# Designing a minibinder for ribosomal protein uS5

The target is small ribosomal subunit protein uS5 from Chlamydia muridarum.

Target sequence: MTLSRNSHKEDQLEEKVLVVNRCCKVVKGGRKFSFSALILVGDRKGRLGFGFAKANELTDAIRKGGDAARKNLVSINSLEGGSIPHEVLVNHDGAELLLKPAKPGTGIVAGSRIRLILEMAGVKDIVAKSLGSNNPMNQVKAAFKALLTLSCKDDIMKRRAVIND

Starting binder: ESYKYFKIFEKENGPGAAEYVEWEDEDGVVEAYVVKVKDAYYFFYGEGGDDQTILEPYPLTEKQYEKLKELFRKAEEMSVEEFKEKVKEILKQ

Backbone model:
């Protein structure tokens, strides 16, 4: 059995670094640096993922984080005309995020980290407010939770339509 | 008011292809990195802590990356004020 190797990236996925943390440990003979990276991937068409990795070198942490993000893709399939269908409020470990629909032409009104997540998901018009912790990991998790909650509600409506059969 | 620019990464445990500069400002030590990863180029910036520093990403064009890389390598040849002004100028491009 020949194992298939993926020798190329998917053409539509973009990678973005959300944050890097430089860690320093005092060891015999000096200081030893290591790095962690939080990476976002998305195709601007509803596929979105994030990954986190640590490494002794900056480039390795970013590369590993990207690989992890690509293995953690989800689909956001409830966007309506470039926005979301309804308001949603979520909390994840103190990071609170409110998303509100917006009219075409509004653009994305959000802080820089949340804006990047929404852009990579394919949102065009939305208002987002971060109401709690600014911890990067918790903010990313809150954003994914919000977008997936919207997808889950859409699935419920489809199931109700089938049941009426 | 003496300022230092130095490369503190050793081969075994540094950022690899990253260029690194740090200097002292009023609020403490500032760390900056210029790096190429795959097809992407980044400028990272943060104020240094003892154990951890949060580095904020700034995506670069290839042209900005090459200019910043050269600037970082010559940081010791200029004052902190000159260096900071040149960084700002490149990032505006």
């Amino acid at each position: 059995m020949t194992l298939s190797r993926n020798s190329h990236k998917e053409d539509q996925l973009e990678e973005k670094v959300l944050v890097v943390n430089r860690c320093c440990k005092v060891v015999k003979g000096g200081r030893k640096f290591s790095f962690s990276a939080l990476i976002l991937v998305g195709d601007r068409k509803g596929r979105l993922g994030f990954g986190f990795a640590k490494a002794n070198e900056l480039t390795d942490a970013i590369r590993k984080g990207g690989d992890a993000a690509r293995k953690n893709l989800v689909s956001i399939n409830s966007l309506e005309g470039g926005s979301i269908p309804h308001e949603v409020l979520v909390n994840h470990d103190g990071a609170e995020l409110l998303l509100k629909p917006a009219k075409p032409g509004t653009g994305i009104v959000a802080g820089s980290r949340i804006r990047l997540i929404l852009e990579m998901a394919g949102v065009k018009d939305i208002v987002a407010k971060s109401l709690g912790s600014n911890n990067p990991m918790n903010q990313v998790k809150a954003a994914f939770k919000a977008l997936l909650t919207l997808s889950c509600k859409d699935d419920i409506m489809k199931r109700r339509a089938v049941i009426n059969d | 008011e003496s300022y230092k620019y130095f490369k503190i990464f050793e081969k075994e445990n540094g950022p690899g292809a990253a260029e690194y500069v740090e200097w002292e400002d009023e609020d403490g030590v500032v760390e900056a990195y210029v790096v190429k990863v795959k097809d992407a180029y980044y400028f990272f910036y943060g104020e240094g802590g003892d154990d951890q520093t949060i580095l904020e990403p700034y995506p670069l064009t290839e042209k900005q990356y090459e200019k910043l890389k050269e600037l970082f390598r010559k940081a010791e040849e200029m004052s902190v004020e000159e260096f900071k002004e040149k960084v700002k100028e490149i990032l505006k491009q």

Every structure here is computed, and every outcome comes from comparing predicted interfaces, with nothing measured.

## A to S at position 17, I to S at position 54

Binder A17 has no steady target contact, and I54 only grazes target V19, V20 and N21. The double serine mutant is predicted to be as good a binder as the parent sequence, meaning the best design so far, and is set aside. S54 grazes the same residues and S17 brushes target E57 and T59, so both positions seem peripheral.

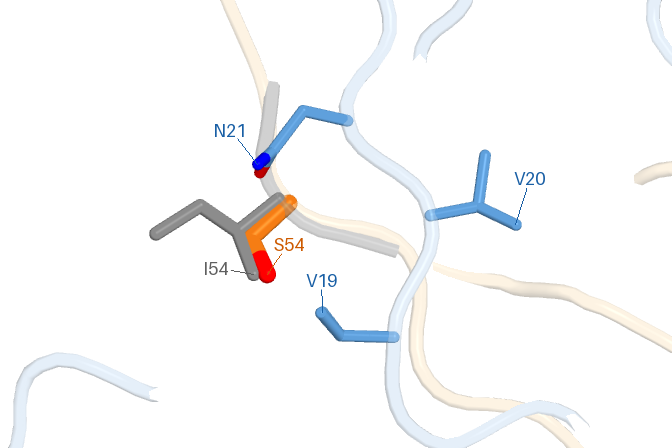
I to S at position 54 near target V19, V20 and N21, with the old side chain gray, the new one orange and target residues blue. Each close-up shows one of several predicted models, with close polar atoms joined by dashes; the text counts only contacts that most of the models share.

## T to V at position 53

Binder T53 packs against target R22 and hydrogen-bonds to it through both backbone and side chain. Relative to the parent sequence, valine makes the predicted interaction neither stronger nor weaker, and is not kept. V53 retains the packing and backbone bond, suggesting that the hydroxyl is dispensable.

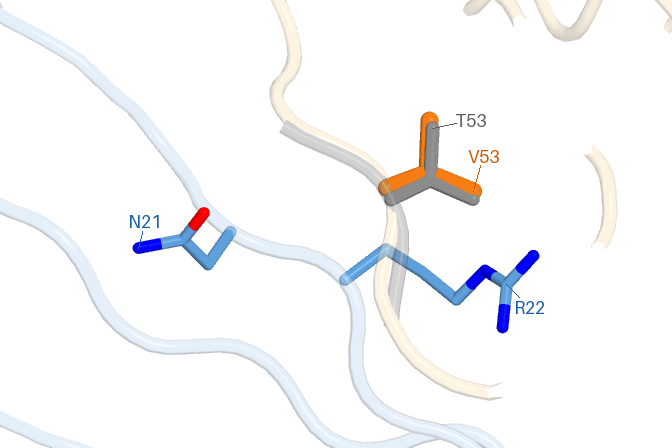
T to V at position 53, beside target N21 and R22.

## F to E at position 6, T to V at position 53

The valine swap opposite target R22 returns with a change at binder F6, which has no steady partner. Versus the parent sequence, this mutant is predicted to be the stronger binder, and both swaps carry forward. V53 behaves as before, and E6 finds no lasting contact. Since valine alone is neutral, E6 or the combination likely matters, though the contacts do not show why.

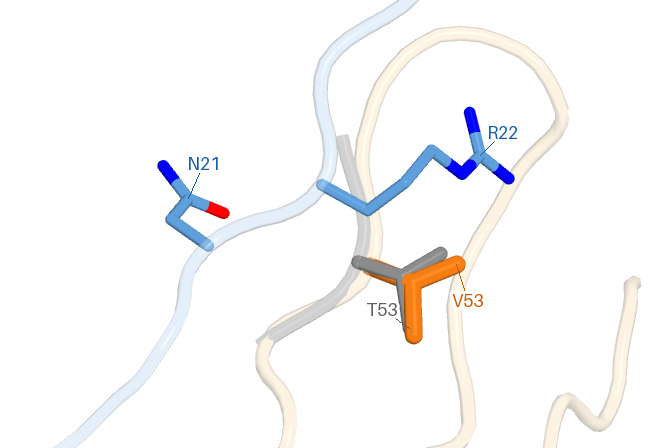
T to V at position 53, with target N21 and R22.

## I to V at position 8, V to T at position 53

Binder I8 rests against target K32, and V53 against target R22. This mutant is predicted to bind far worse than the parent sequence and is dropped. V8 loses its contact, T53 trades packing for a hydrogen bond, and the binder shifts. Less nonpolar contact may be responsible, but neither swap is isolated.

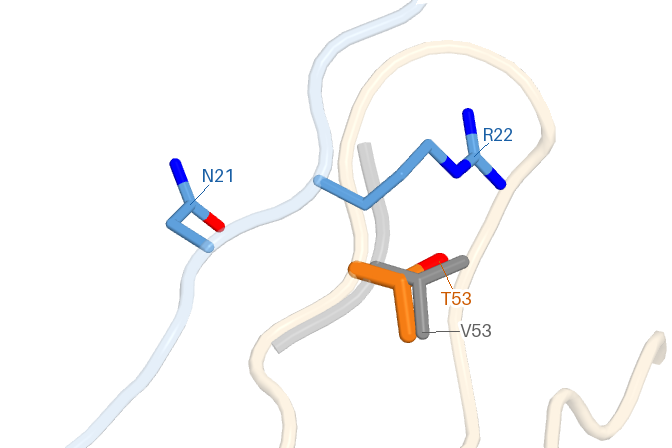
V to T at position 53, beside target N21 and R22.

## A to R at position 40, D to E at position 50

Binder A40 has no steady contact, while D50 forms a salt bridge with target R31. The predicted verdict is neutral, and the parent sequence stays. R40 pairs with target E15, whereas E50 still touches target R31 but loses the bridge. One charge pair may offset the other.

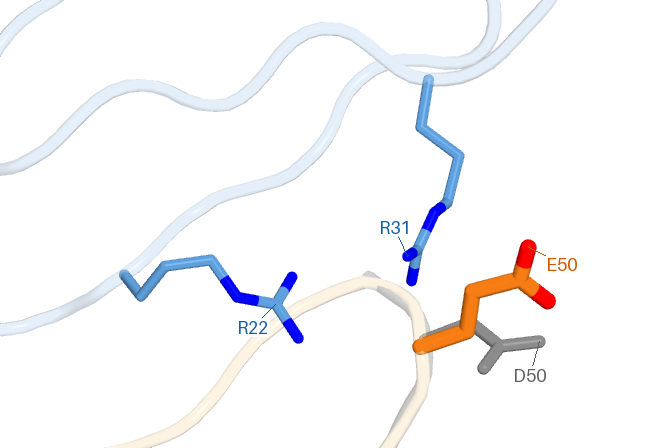
D to E at position 50, near target R22 and R31.

## I to V at position 8, G to D at position 16, A to R at position 40, D to E at position 50

Binder I8 and D50 touch target K32 and R31 respectively; G16 and A40 lack steady partners. With these swaps, predicted affinity probably falls, and none is kept. The binder moves and D16 bridges to target R63, but the K32 and R31 contacts vanish and R40 nears the positive target K16. Those costs may outweigh the new bridge.

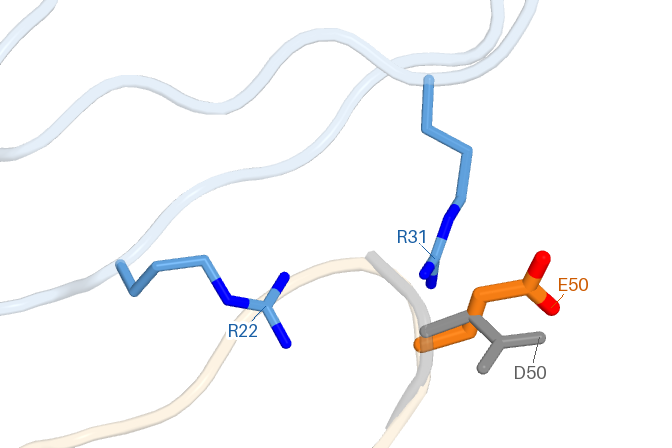
D to E at position 50, with target R22 and R31.

## Y to I at position 42

Binder Y42 lies against target V17. The isoleucine mutant is modelled to be as good a binder as the parent sequence, which stays. I42 only skims that valine, suggesting that close aromatic packing is not essential here.

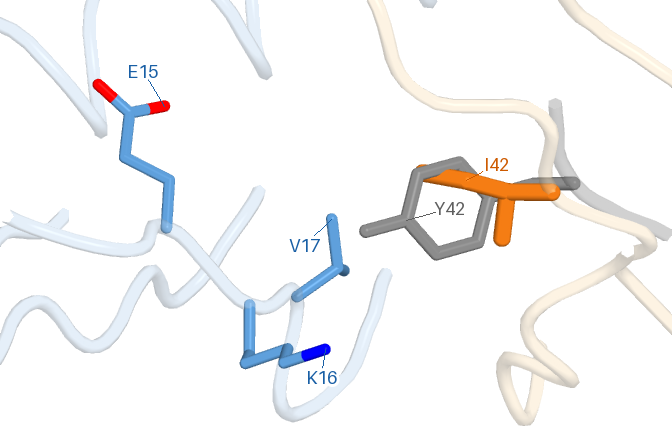
Y to I at position 42, near target E15, K16 and V17.

## S to P at position 2, I to V at position 8, F to L at position 44, D to E at position 50

Binder F44 covers a hydrophobic patch of target V17, V20, L58 and I62. Binder S2 has no steady contact, while I8 and D50 meet target K32 and R31. The swaps leave the predicted interaction neither stronger nor weaker and are set aside. The smaller L44 reaches only V20 and L58, but P2 meets target K28 and binder Y5 gains contacts, which may compensate.

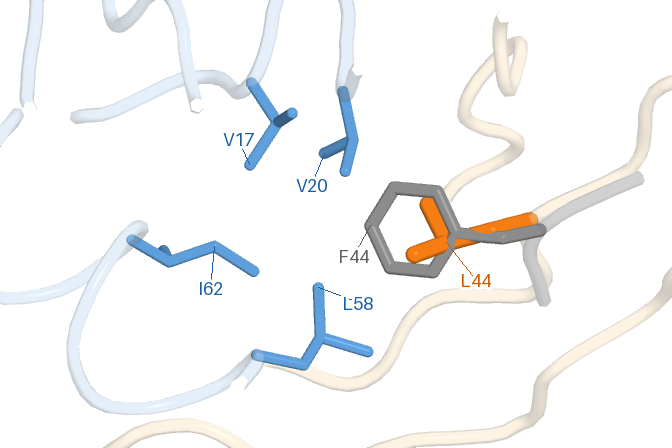
F to L at position 44, among target V17, V20, L58 and I62.

## I to W at position 8

Binder I8 leans on target K32. Versus the parent sequence, the tryptophan mutant is probably the weaker binder in the prediction, and is dropped. W8 lies against target L58 instead, with the binder repositioned. The bulky ring may not fit the original arrangement.

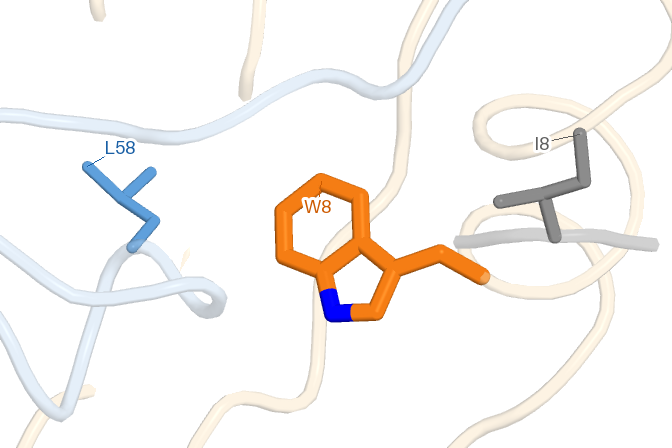
I to W at position 8 near target L58, with the old binder laid onto the new pose.

## I to V at position 8, F to K at position 9, V to T at position 53, L to H at position 55

Binder I8, F9, V53 and L55 pack against target K32, F35, R22 and V20 respectively. The mutant is expected to bind far worse, so the parent sequence stands. All four packing contacts disappear and the binder shifts, although T53 and H55 keep their backbone hydrogen bonds. Strand pairing seems to need support from nonpolar side chains, but no single swap can be blamed.

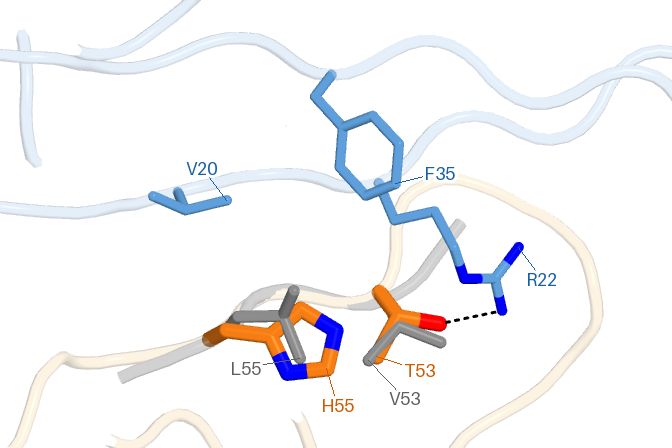
V to T at position 53 and L to H at position 55, with target V20, R22 and F35.

## E to M at position 10, K to R at position 38

Binder E10 has no steady contact, and K38 just brushes target R63. The computed verdict is a loss, and neither swap is kept. M10 finds no partner, while R38 bridges to target E15 and D67. However, the binder moves, and its G49 and Q52 lose hydrogen bonds to target R22 and N21. The new bridges may not repay that disturbance.

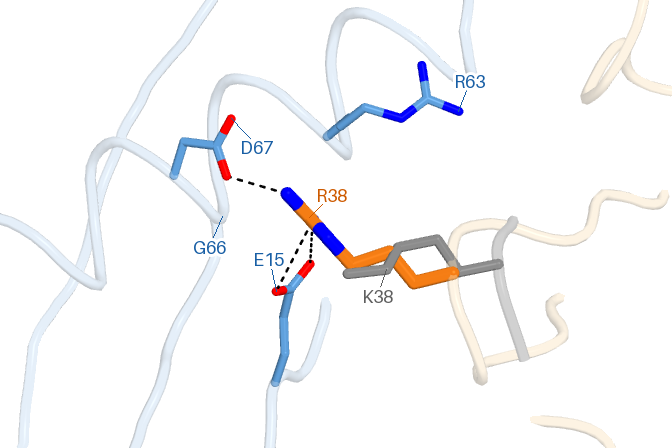
K to R at position 38, among target E15, R63, G66 and D67.

## F to D at position 9

Binder F9 sits against target F35. With aspartate there, predicted affinity holds steady, and the parent sequence stays. The binder settles differently, with D9 hydrogen-bonded to target T59 but near the negative target E57. Binder K7 gains a bridge to E57, so rearrangement may make up for the missing ring.

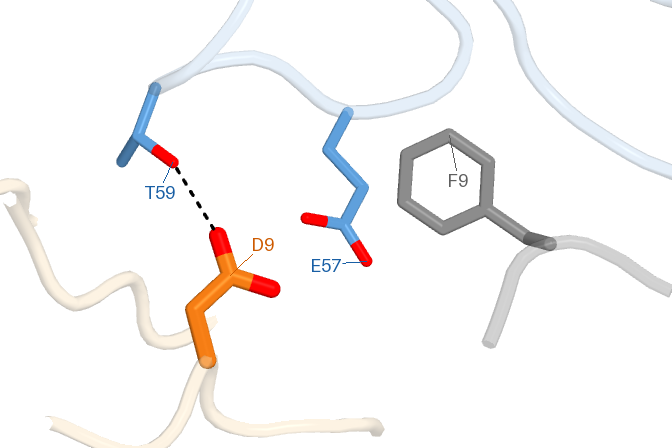
F to D at position 9 near target E57 and T59, with the old binder laid onto the new pose.

## G to D at position 16, G to S at position 49, D to G at position 51, E to K at position 62

Binder G49 and D51 bond through their backbones to target R22 and C24; G16 and E62 have no steady contacts. The mutant is predicted to be a slightly better binder and becomes the parent sequence. S49 and G51 preserve the backbone bonds, K62 stays unengaged, and D16 touches target T59 and bridges to R63. That charge pair plausibly helps, though it is not isolated and also occurs in an earlier, probably weaker mutant.

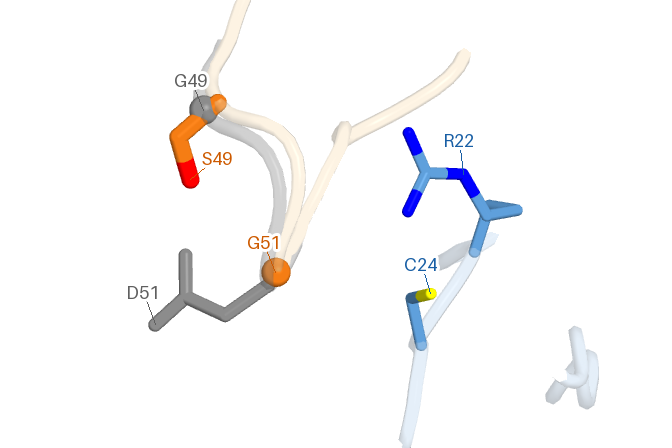
D to G at position 51 and G to S at position 49, beside target R22 and C24.

## K to R at position 38, Y to M at position 42

Binder K38 lies against the like-charged target R63, and Y42 against target V17. The swaps make the modelled interaction neither stronger nor weaker and are not retained. R38 bridges to target E15 and D67 but sits near the target's positive R63 and R70. M42 reaches target V17 and I62, while binder F44 loses target L58. Gains and losses appear to cancel.

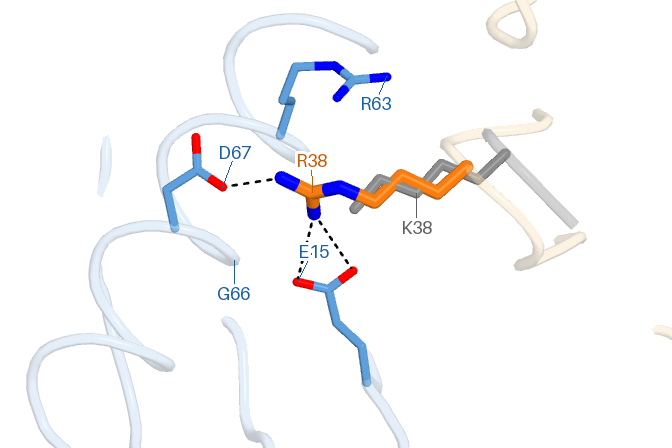
K to R at position 38, with target E15, R63, G66 and D67.

## A to R at position 40

Binder A40 still lacks a steady partner. The arginine mutant is predicted to be an equally good binder, and the parent sequence stays. R40 bridges to target E15 but approaches target R70, so repulsion may offset attraction on this surface of mixed charge.

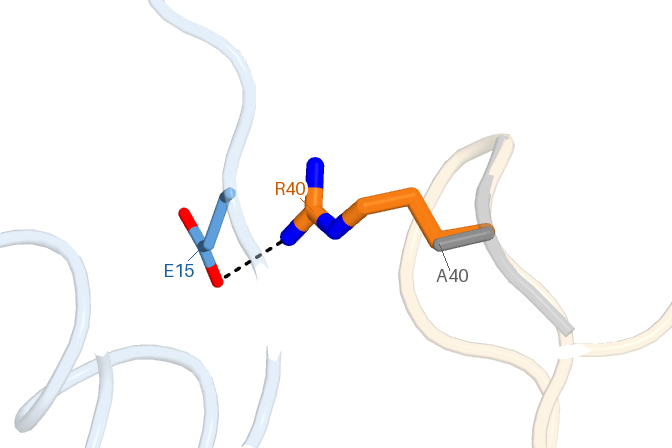
A to R at position 40, beside target E15.

## Y to M at position 20

Binder Y20 rests on target F33. Versus the parent sequence, the methionine mutant is predicted to bind better, and the swap carries forward. M20 keeps the contact, and binder E22 gains a salt bridge to target R22. The flexible, nonpolar side chain may fit the target's ring while leaving room for that neighboring pair.

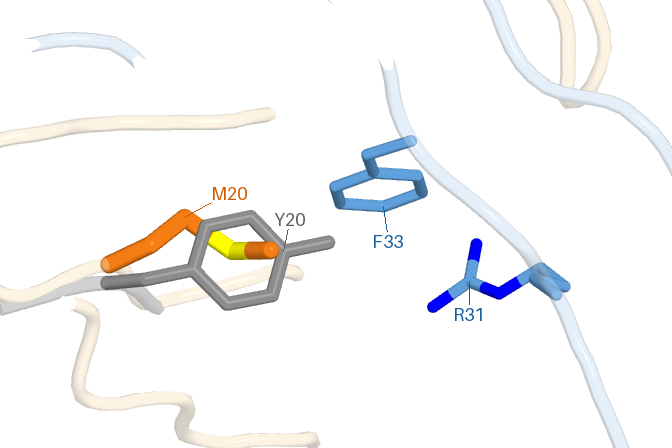
Y to M at position 20, near target R31 and F33.

## E to H at position 10, Y to Q at position 33, I to N at position 54, P to W at position 57

Binder Y33 packs against target F35 and L58, and P57 against target V17 and L18. Binder I54 merely grazes the target, and E10 has no steady contact. The predicted verdict is a large loss, and the mutant is dropped. It cannot be placed reliably on the target, so its contacts are unknown. A polar Q33 and a bulky W57 could each spoil hydrophobic packing, but that is conjecture.

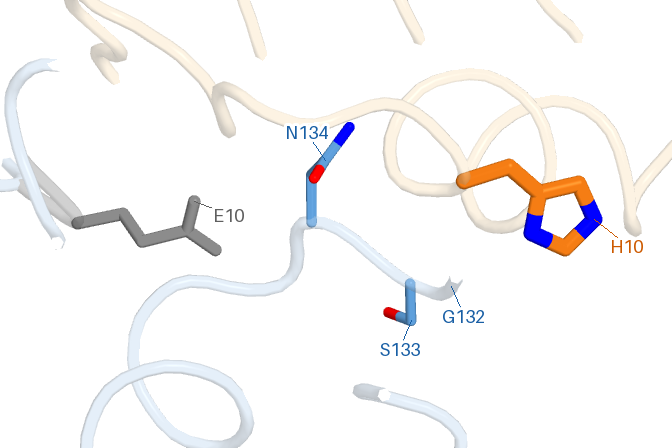
E to H at position 10 with target G132, S133 and N134, the old binder laid onto the new pose.

## G to D at position 51, P to A at position 57

Binder G51 pairs with the backbone of target C24, and P57 touches target V17 and L18. With these swaps, expected affinity holds steady, and the parent sequence stays. D51 keeps the backbone bond, and A57 keeps only V17. Both positions seem to tolerate a modest side-chain change.

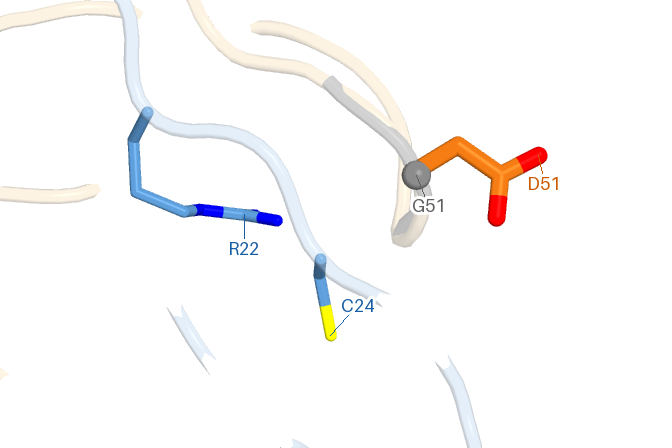
G to D at position 51, beside target R22 and C24.

## The final design

The best design is the one completed by Y to M at position 20. It also carries F to E at position 6, G to D at 16, G to S at 49, D to G at 51, T to V at 53 and E to K at 62. It is predicted to bind far better than the start, with a confidently modelled interface.

Final sequence: ESYKYEKIFEKENGPDAAEMVEWEDEDGVVEAYVVKVKDAYYFFYGEGSDGQVILEPYPLTKKQYEKLKELFRKAEEMSVEEFKEKVKEILKQ

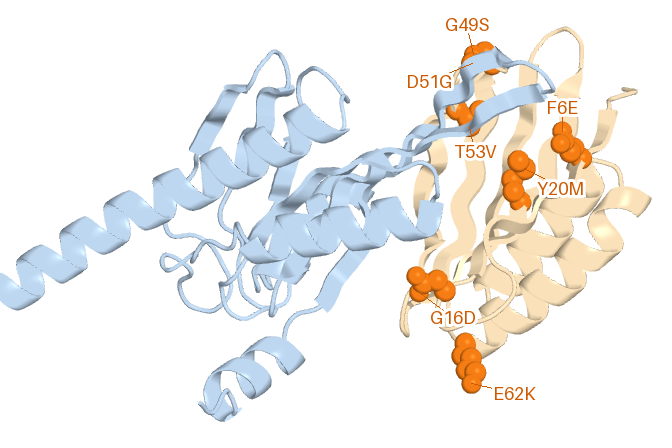
The final complex, with the target pale blue, the binder pale orange and side chains that differ from the start as orange spheres.

## What this target wants from a binder

The predictions favor backbone pairing of binder positions 51, 53 and 55 with target C24, R22 and V20, supported by nonpolar side chains at 53 and 55. Alongside, binder Y33, V37, Y42, F44 and P57 cover the target's hydrophobic V17, L18, V20, F35, L58 and I62. Smaller nonpolar residues appear tolerable at 42, 44 and 57. At position 20, methionine is favored over tyrosine against target F33, the only gain traced to a lone swap.

Around this core, the favored design sets acidic residues against target arginines: binder E6, E22 and D50 meet R31, binder E22 and E31 meet R22, binder D16 meets R63, and binder E56 meets R113.

The predictions argue against disrupting several packing contacts at once, and probably against tryptophan at binder position 8. Arginine at binder position 38 or 40 can add salt bridges, yet brings no predicted gain, perhaps because positive target residues lie close to the acidic partners.